Researcher: The binder covers a surface made of helices, strands and loops on an unannotated protein from Actinomycetota. The target sequence may be just one domain of that protein.

Target: MHDFYIMCFMSSFLESSEDLPSWTFFSNHAHVLVCVAKQPDMRLGDIARRVGIRERTVHRIIQDLSESGYITILKDGRNNVYEVNLNRPLRHPLESDHDIRAVISPLLKKSKSS

Starting minibinder, 69 residues long: SRAREIYADYAGDPDLFGADTASLTVEDMREEGVSPEEIREVAREMARVHGAEDPELYEAIMELAESVQ

Backbone model:
Amino acid sequence: MHDFYIMCFMSSFLESSEDLPSWTFFSNHAHVLVCVAKQPDMRLGDIARRVGIRERTVHRIIQDLSESGYITILKDGRNNVYEVNLNRPLRHPLESDHDIRAVISPLLKKSKSS
Amino acid sequence: SRAREIYADYAGDPDLFGADTASLTVEDMREEGVSPEEIREVAREMARVHGAEDPELYEAIMELAESVQ
């Protein structure tokens, strides 16, 4: 039984925890990247809850993203802050004519036509 | 030691080693059954190494170390 949880910060019955889908079009690397693009100072624990993975897995993903140049890790006192580098090419040969911007920017925009 | 192995796994990327990583390191040590005394000792070392030029990080990790019990 595989249940992935997104932490429901505001608890109403309509916001009760839901199972994550069994598959998604984007990897957890992309999900982590979206989190830090939306909130650059997001804590590792909060990222883990939103993505539905363990905090140590988030730590590894951030390391991967930094080593590949998709984020730059900065310090703001005791905490990490992340800067997303939108001009880096995607990694898979099927995708490499496009930058990470092609993945992230649509996910950061409202999908409504306004 | 087991504590030092765990710390080494997390310390391999100094850019990523902030307060969240220190907390995660301590959590992993607890899960592996490392004694509170050894956890505090390693955490104090983490504070000295990673907070050498960062007083806020030093204090955060020292608070973490002193909270271990």
């Amino acid at each position: 039984m595989h249940d992935f949880y997104i932490m429901c910060f505001m608890s109403s019955f309509l916001e009760s925890s839901e199972d994550l889908p069994s598959w998604t079009f984007f990897s957890n690397h992309a999900h982590v990247l979206v989190c830090v693009a939306k909130q650059p100072d997001m804590r590792l624990g909060d990222i883990a809850r939103r993505v539905g993975i363990r905090e140590r897995t988030v730590h590894r993903i951030i390391q991967d993203l930094s080593e590949s140049g998709y984020i730059t890790i900065l310090k703001d006192g005791r905490n990490n802050v992340y800067e997303v580098n939108l001009n880096r090419p995607l990694r898979h040969p099927l995708e490499s004519d496009h930058d990470i911007r092609a993945v992230i920017s649509p996910l950061l925009k409202k999908s409504k036509s306004s | 030691s087991r504590a030092r192995e765990i710390y080494a796994d997390y310390a391999g990327d100094p850019d990523l080693f902030g307060a969240d990583t220190a907390s995660l390191t301590v959590e992993d040590m607890r899960e592996e059954g490392v004694s509170p005394e050894e956890i505090r000792e390693v955490a104090r070392e983490m504070a000295r190494v990673h907070g050498a030029e960062d007083p806020e990080l030093y204090e955060a990790i020292m608070e973490l170390a002193e909270s271990v019990q």

How do the two fit together?

Modeller: Binder helix 2 lies across target R43, L44, E55, R56 and H59. Binder Y10 also meets H59, the loop after it reaches the target's strands, and helix 4 rests against target G77 and R78. All structures and outcomes here are computed, and none is confirmed by experiment. Each mutant is built on the best design so far, the reference, and compared with it.

Researcher: Judge the binder's D15E mutant: does binding to the target drop?

Modeller: No, it is predicted to hold steady. This loop residue makes a backbone hydrogen bond with target K75 as either aspartate or glutamate. The change keeps the charge, and the extra length seems to add nothing. The starting design remains the reference.

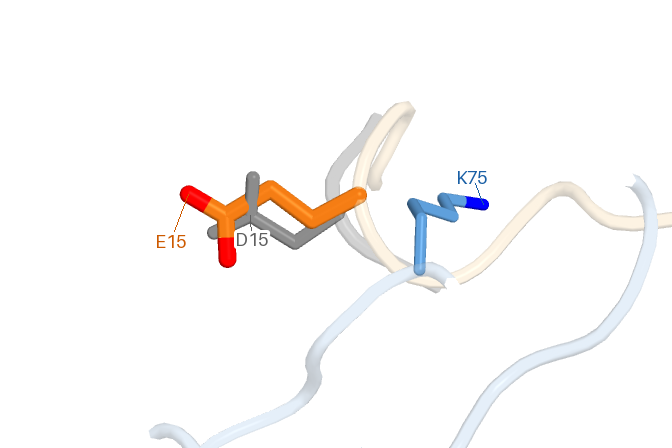
Binder D15E beside target K75, with the old side chain gray, the new one orange and target residues blue. Only one of the repeated predictions is pictured each time, with dashes for its possible hydrogen bonds; some don't hold up in repeat predictions, and the text doesn't count them.

Researcher: Does E31W show enhanced affinity over the reference?

Modeller: No, predicted affinity is diminished. E31, on binder helix 2, forms a salt bridge with target R56. Tryptophan cannot supply that negative charge, which may explain the loss, but the mutant has no reliable pose to inspect. E31 stays.

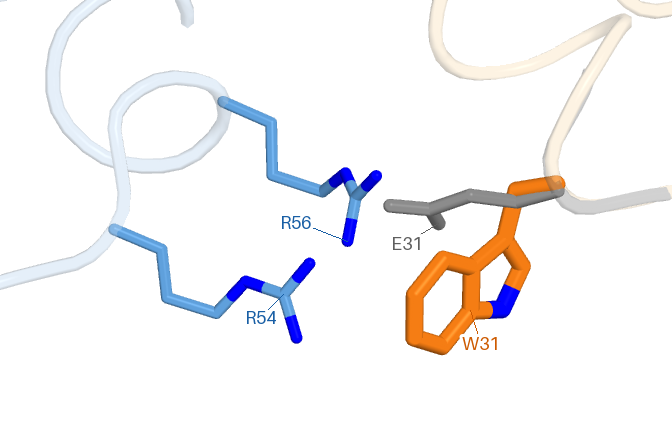
Binder E31W laid onto the earlier design's pose, with target R54 and R56.

Researcher: Your verdict on D54N: a help, a hindrance or neither?

Modeller: A large help to predicted binding. In the binder's loop, D54 only grazes target G77, whereas N54 hydrogen bonds to its backbone. An amide can donate a hydrogen bond where a carboxylate cannot, which probably suits this stretch of backbone. This mutant becomes the reference.

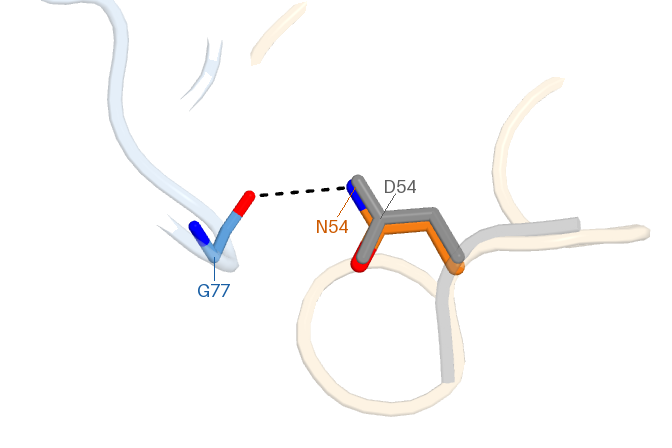
Binder D54N beside target G77.

Researcher: What's the binding outcome of E56W?

Modeller: No meaningful shift is predicted. E56, on binder helix 4, rests against target G77, and tryptophan extends that contact to R78. The added surface apparently brings no net benefit, so the change is left behind.

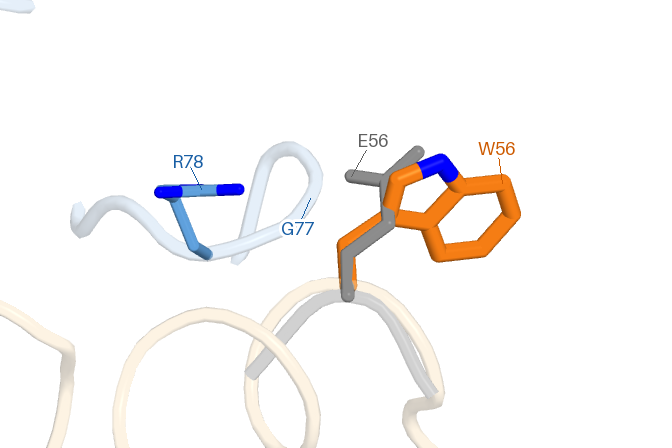
Binder E56W with target G77 and R78.

Researcher: Judge D15L: does binding drop?

Modeller: Yes, predicted binding drops. The backbone hydrogen bond with target K75 survives, and binder T21 even gains a hydrogen bond to target H59, so the contacts don't explain it. Since glutamate is tolerated and leucine is not, a negative or polar side chain may matter near that lysine. D15 stays.

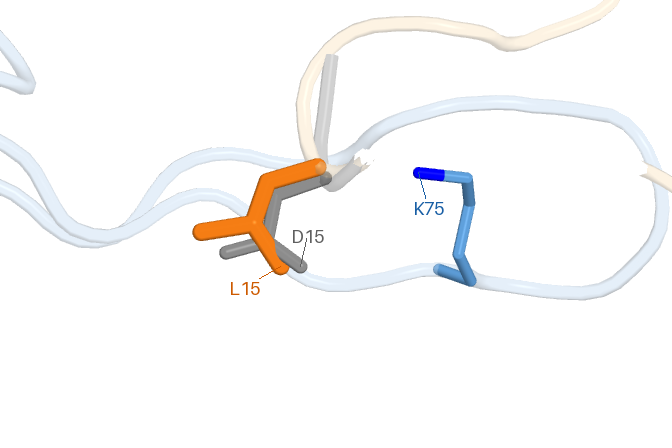
Binder D15L beside target K75.

Researcher: Does Y10T enhance affinity?

Modeller: No, modelled affinity is diminished. The tyrosine on binder helix 1 lies against target H59, while threonine has a backbone hydrogen bond there instead. Binder L16 also loses its packing with target H59 and I62, as does binder T21 with H59. The ring may help seat its neighbours, and it is retained.

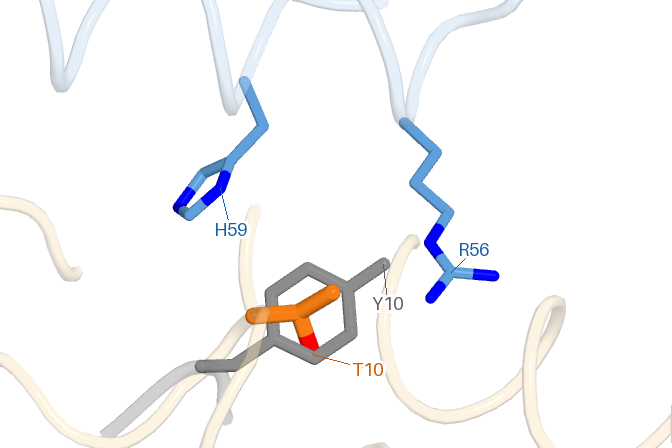
Binder Y10T with target R56 and H59.

Researcher: Is F17M a help, a hindrance or neither?

Modeller: A help, by the prediction. In the binder's loop, phenylalanine only brushes target K75, and methionine brushes K75 and N80. Binder Y10 gains a backbone hydrogen bond with target H59, while binder T21 and L24 stop packing against that histidine. A flexible side chain may let the loop settle differently, though the contacts offer no clear cause. The reference now carries D54N and F17M.

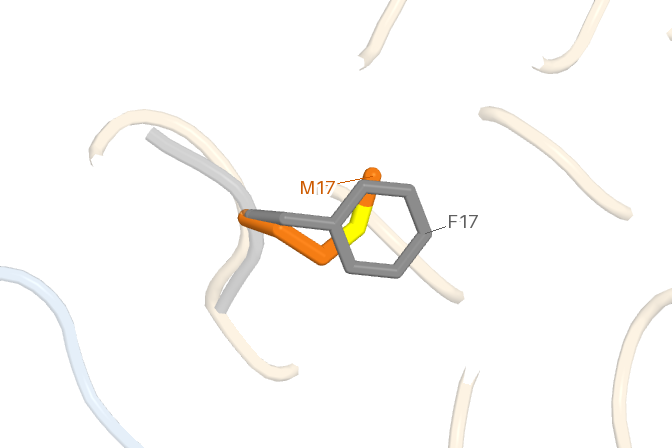
Binder F17M, with no target residue close enough to be drawn.

Researcher: What does T21Y do to binding?

Modeller: It brings a large predicted reduction. T21, on binder helix 2, sits in light contact with target L44, H59 and N80. The mutant cannot be placed with confidence, but a tyrosine ring is plausibly too big for the space among them. T21 stays.

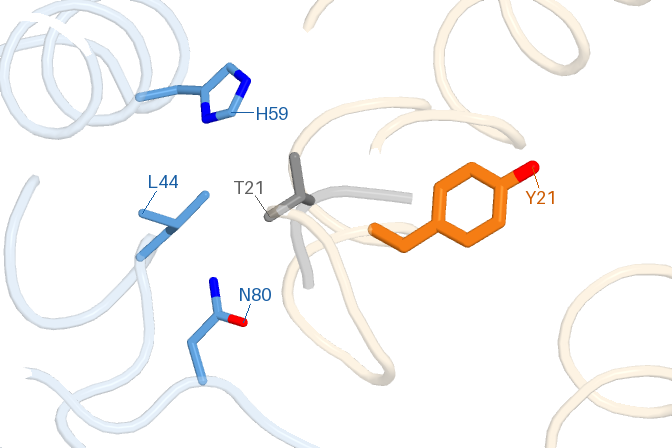
Binder T21Y with target L44, H59 and N80.

Researcher: Judge L24W: does binding drop?

Modeller: Yes, it is predicted to drop sharply. L24, on the same binder helix, nestles against target E55 and R56, whose side chains offer nonpolar carbons below their charged tips. Tryptophan may crowd that spot, although its pose is too uncertain to show this. The reference is unchanged.

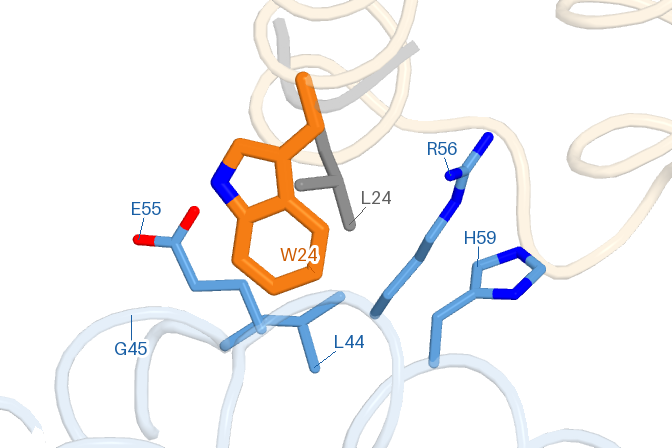
Binder L24W with target L44, G45, E55, R56 and H59.

Researcher: Does L24N show enhanced affinity over the reference?

Modeller: No, computed affinity is comparable. Asparagine keeps contact with target E55, trades R56 for L44 and H59, and hydrogen bonds to H59. Binder D9 gains a salt bridge with target R60 and a backbone hydrogen bond with Q63. Binder Y10 swaps its bond to H59 for packing against R60, and binder E27 is no longer close to the like charge of target E55. With no net gain, L24 stays. Taken with tryptophan, this suggests size matters more here than hydrophobicity.

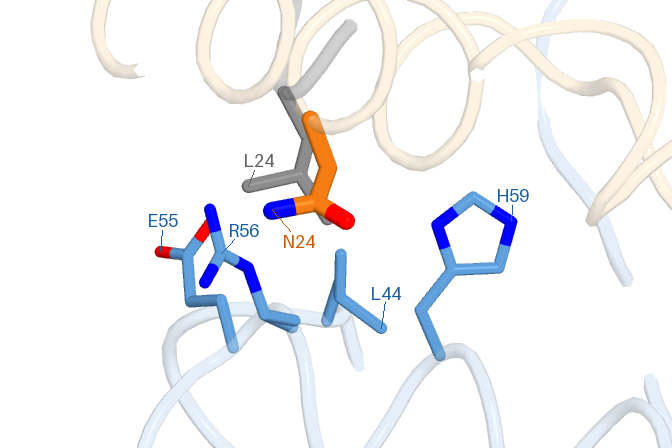
Binder L24N with target L44, E55, R56 and H59.

Researcher: Your verdict on E56D: help, hindrance or neither?

Modeller: Neither, really, in the prediction. The shorter acid touches target R78 as well as G77, and binder E63 gains a salt bridge with R78. Glutamate, aspartate and tryptophan fare alike, so the position looks tolerant. The reference keeps E56.

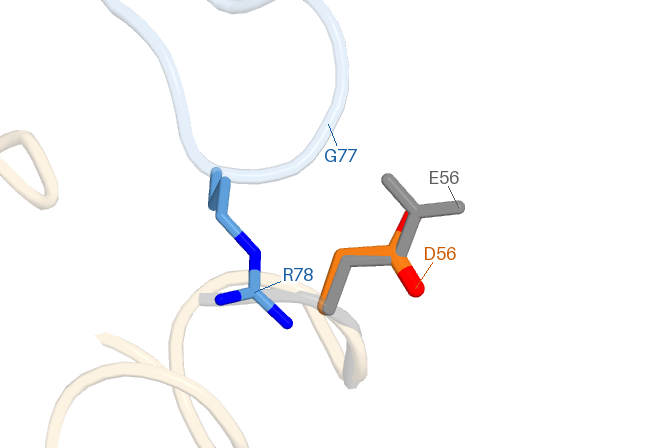
Binder E56D with target G77 and R78.

Researcher: What's the binding outcome of A60Y?

Modeller: No meaningful shift is expected. Alanine on binder helix 4 already lies against target R78. Tyrosine does too, and binder E56 joins that contact. There seems to be room for a ring but little reward, and A60 stays.

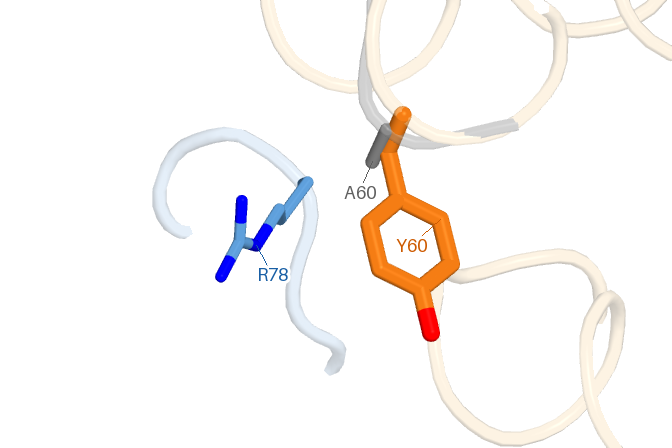
Binder A60Y beside target R78.

Researcher: Judge E27K: does binding drop?

Modeller: No, modelled binding holds steady. E27, on binder helix 2, puts a negative charge near target E55. Lysine turns that into a salt bridge, and binder L24 gains contact with target L44. Salt bridges often pay little because both partners give up contact with water, which may apply here. The change is not carried forward.

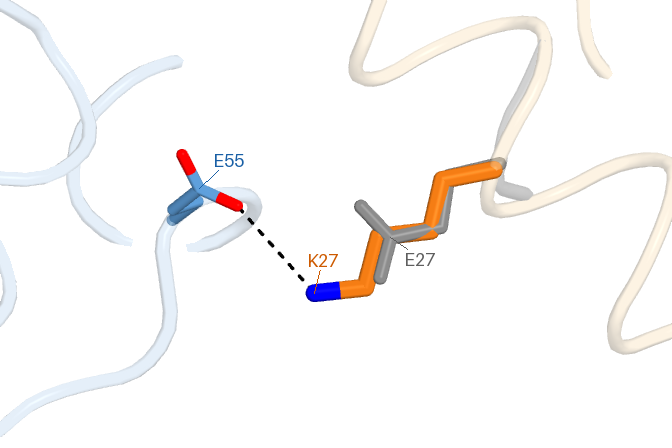
Binder E27K beside target E55.

Researcher: Does D28W enhance affinity?

Modeller: No, predicted affinity is greatly diminished. D28, on binder helix 2, forms a salt bridge with target R56. Tryptophan merely lies against the arginine, and binder L16 loses its packing with target H59 and I62. Lost charge and added bulk could both contribute. D28 stays.

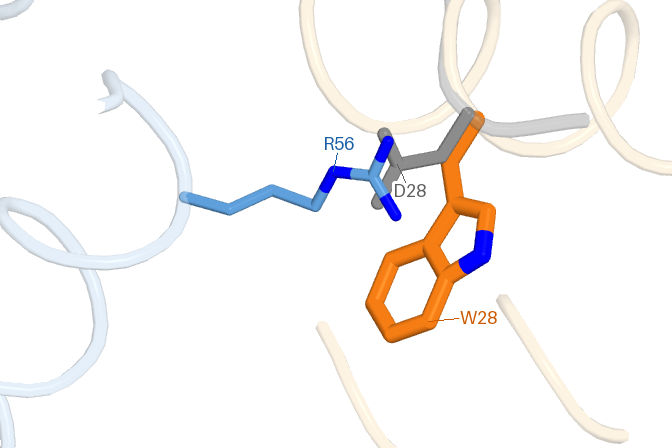
Binder D28W beside target R56.

Researcher: Is G12K a help, a hindrance or neither?

Modeller: A help to computed binding. Glycine on binder helix 1 has no consistent target contact, and lysine only just reaches target Q63. Binder E63 gains a salt bridge with target R78, while binder Y10 loses its backbone hydrogen bond with target H59. That same bridge appears with E56D without benefit, so it is a doubtful explanation. Lysine favors a helix more than glycine does and may steady this one. G12K joins the reference.

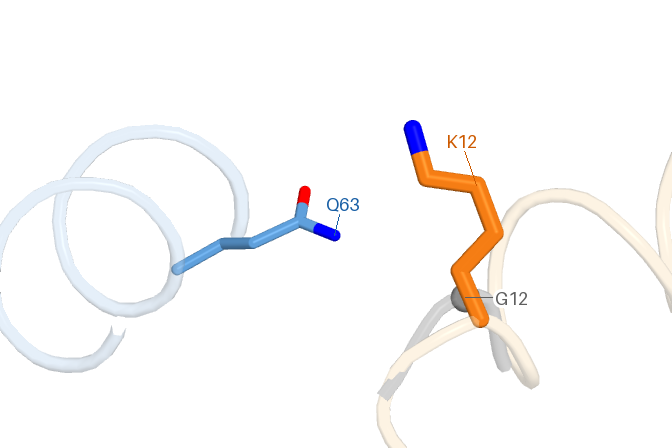
Binder G12K beside target Q63.

Researcher: What's the binding outcome of E27R?

Modeller: No meaningful shift is predicted. Arginine replaces the like-charge pairing with a salt bridge to target E55, and binder T21 regains packing against target H59. As with lysine, a better charge match brings no evident advantage, so E27 stays.

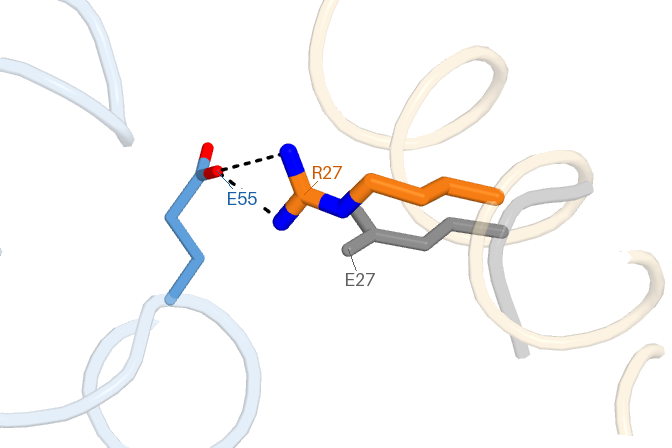
Binder E27R beside target E55.

Researcher: Which design comes out best overall?

Modeller: The one carrying G12K, F17M and D54N. It is predicted to bind far better than the starting design, and its interface is modelled with confidence.

Its sequence: SRAREIYADYAKDPDLMGADTASLTVEDMREEGVSPEEIREVAREMARVHGAENPELYEAIMELAESVQ

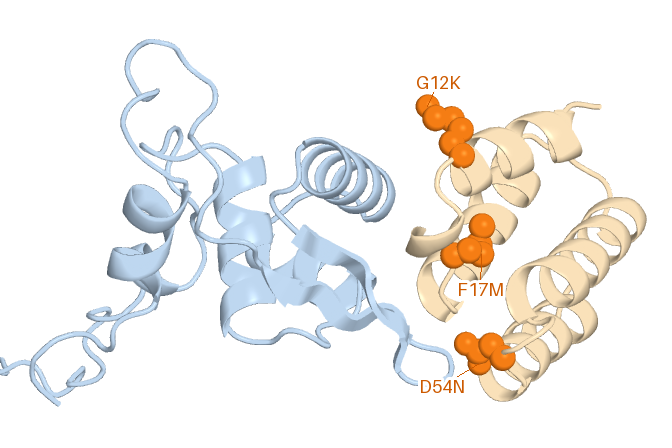
The whole final complex, with the target pale blue, the binder pale orange and the side chains that differ from the start as orange spheres.

Researcher: What does this target want from a binder?

Modeller: The predictions favor acids facing the target's arginines, above all binder D28 and E31 at target R56. They also favor tyrosine over threonine at binder position 10, against target H59, and an acid over leucine at 15. Asparagine at 54, able to bond to the backbone of target G77, gives the largest predicted gain. Methionine at 17 and lysine at 12 are favored too, for less certain reasons.

Other parts of the modelled interface are never varied, so their needs are inferred from contacts alone. Binder L16 supplies a hydrophobic side chain to target I62, Q63 and I73. Binder D20 pairs with target R43 and bonds to the backbone of L44. Binder A19, L57 and A60 give target R78 a nonpolar surface, with binder E63 supplying an opposite charge.

The predictions argue against large aromatic side chains at binder positions 21, 24, 28 and 31 along helix 2, though 24 accepts either leucine or asparagine. Extra bulk at 56 or 60, or a positive charge at 27, is tolerated but brings no predicted gain.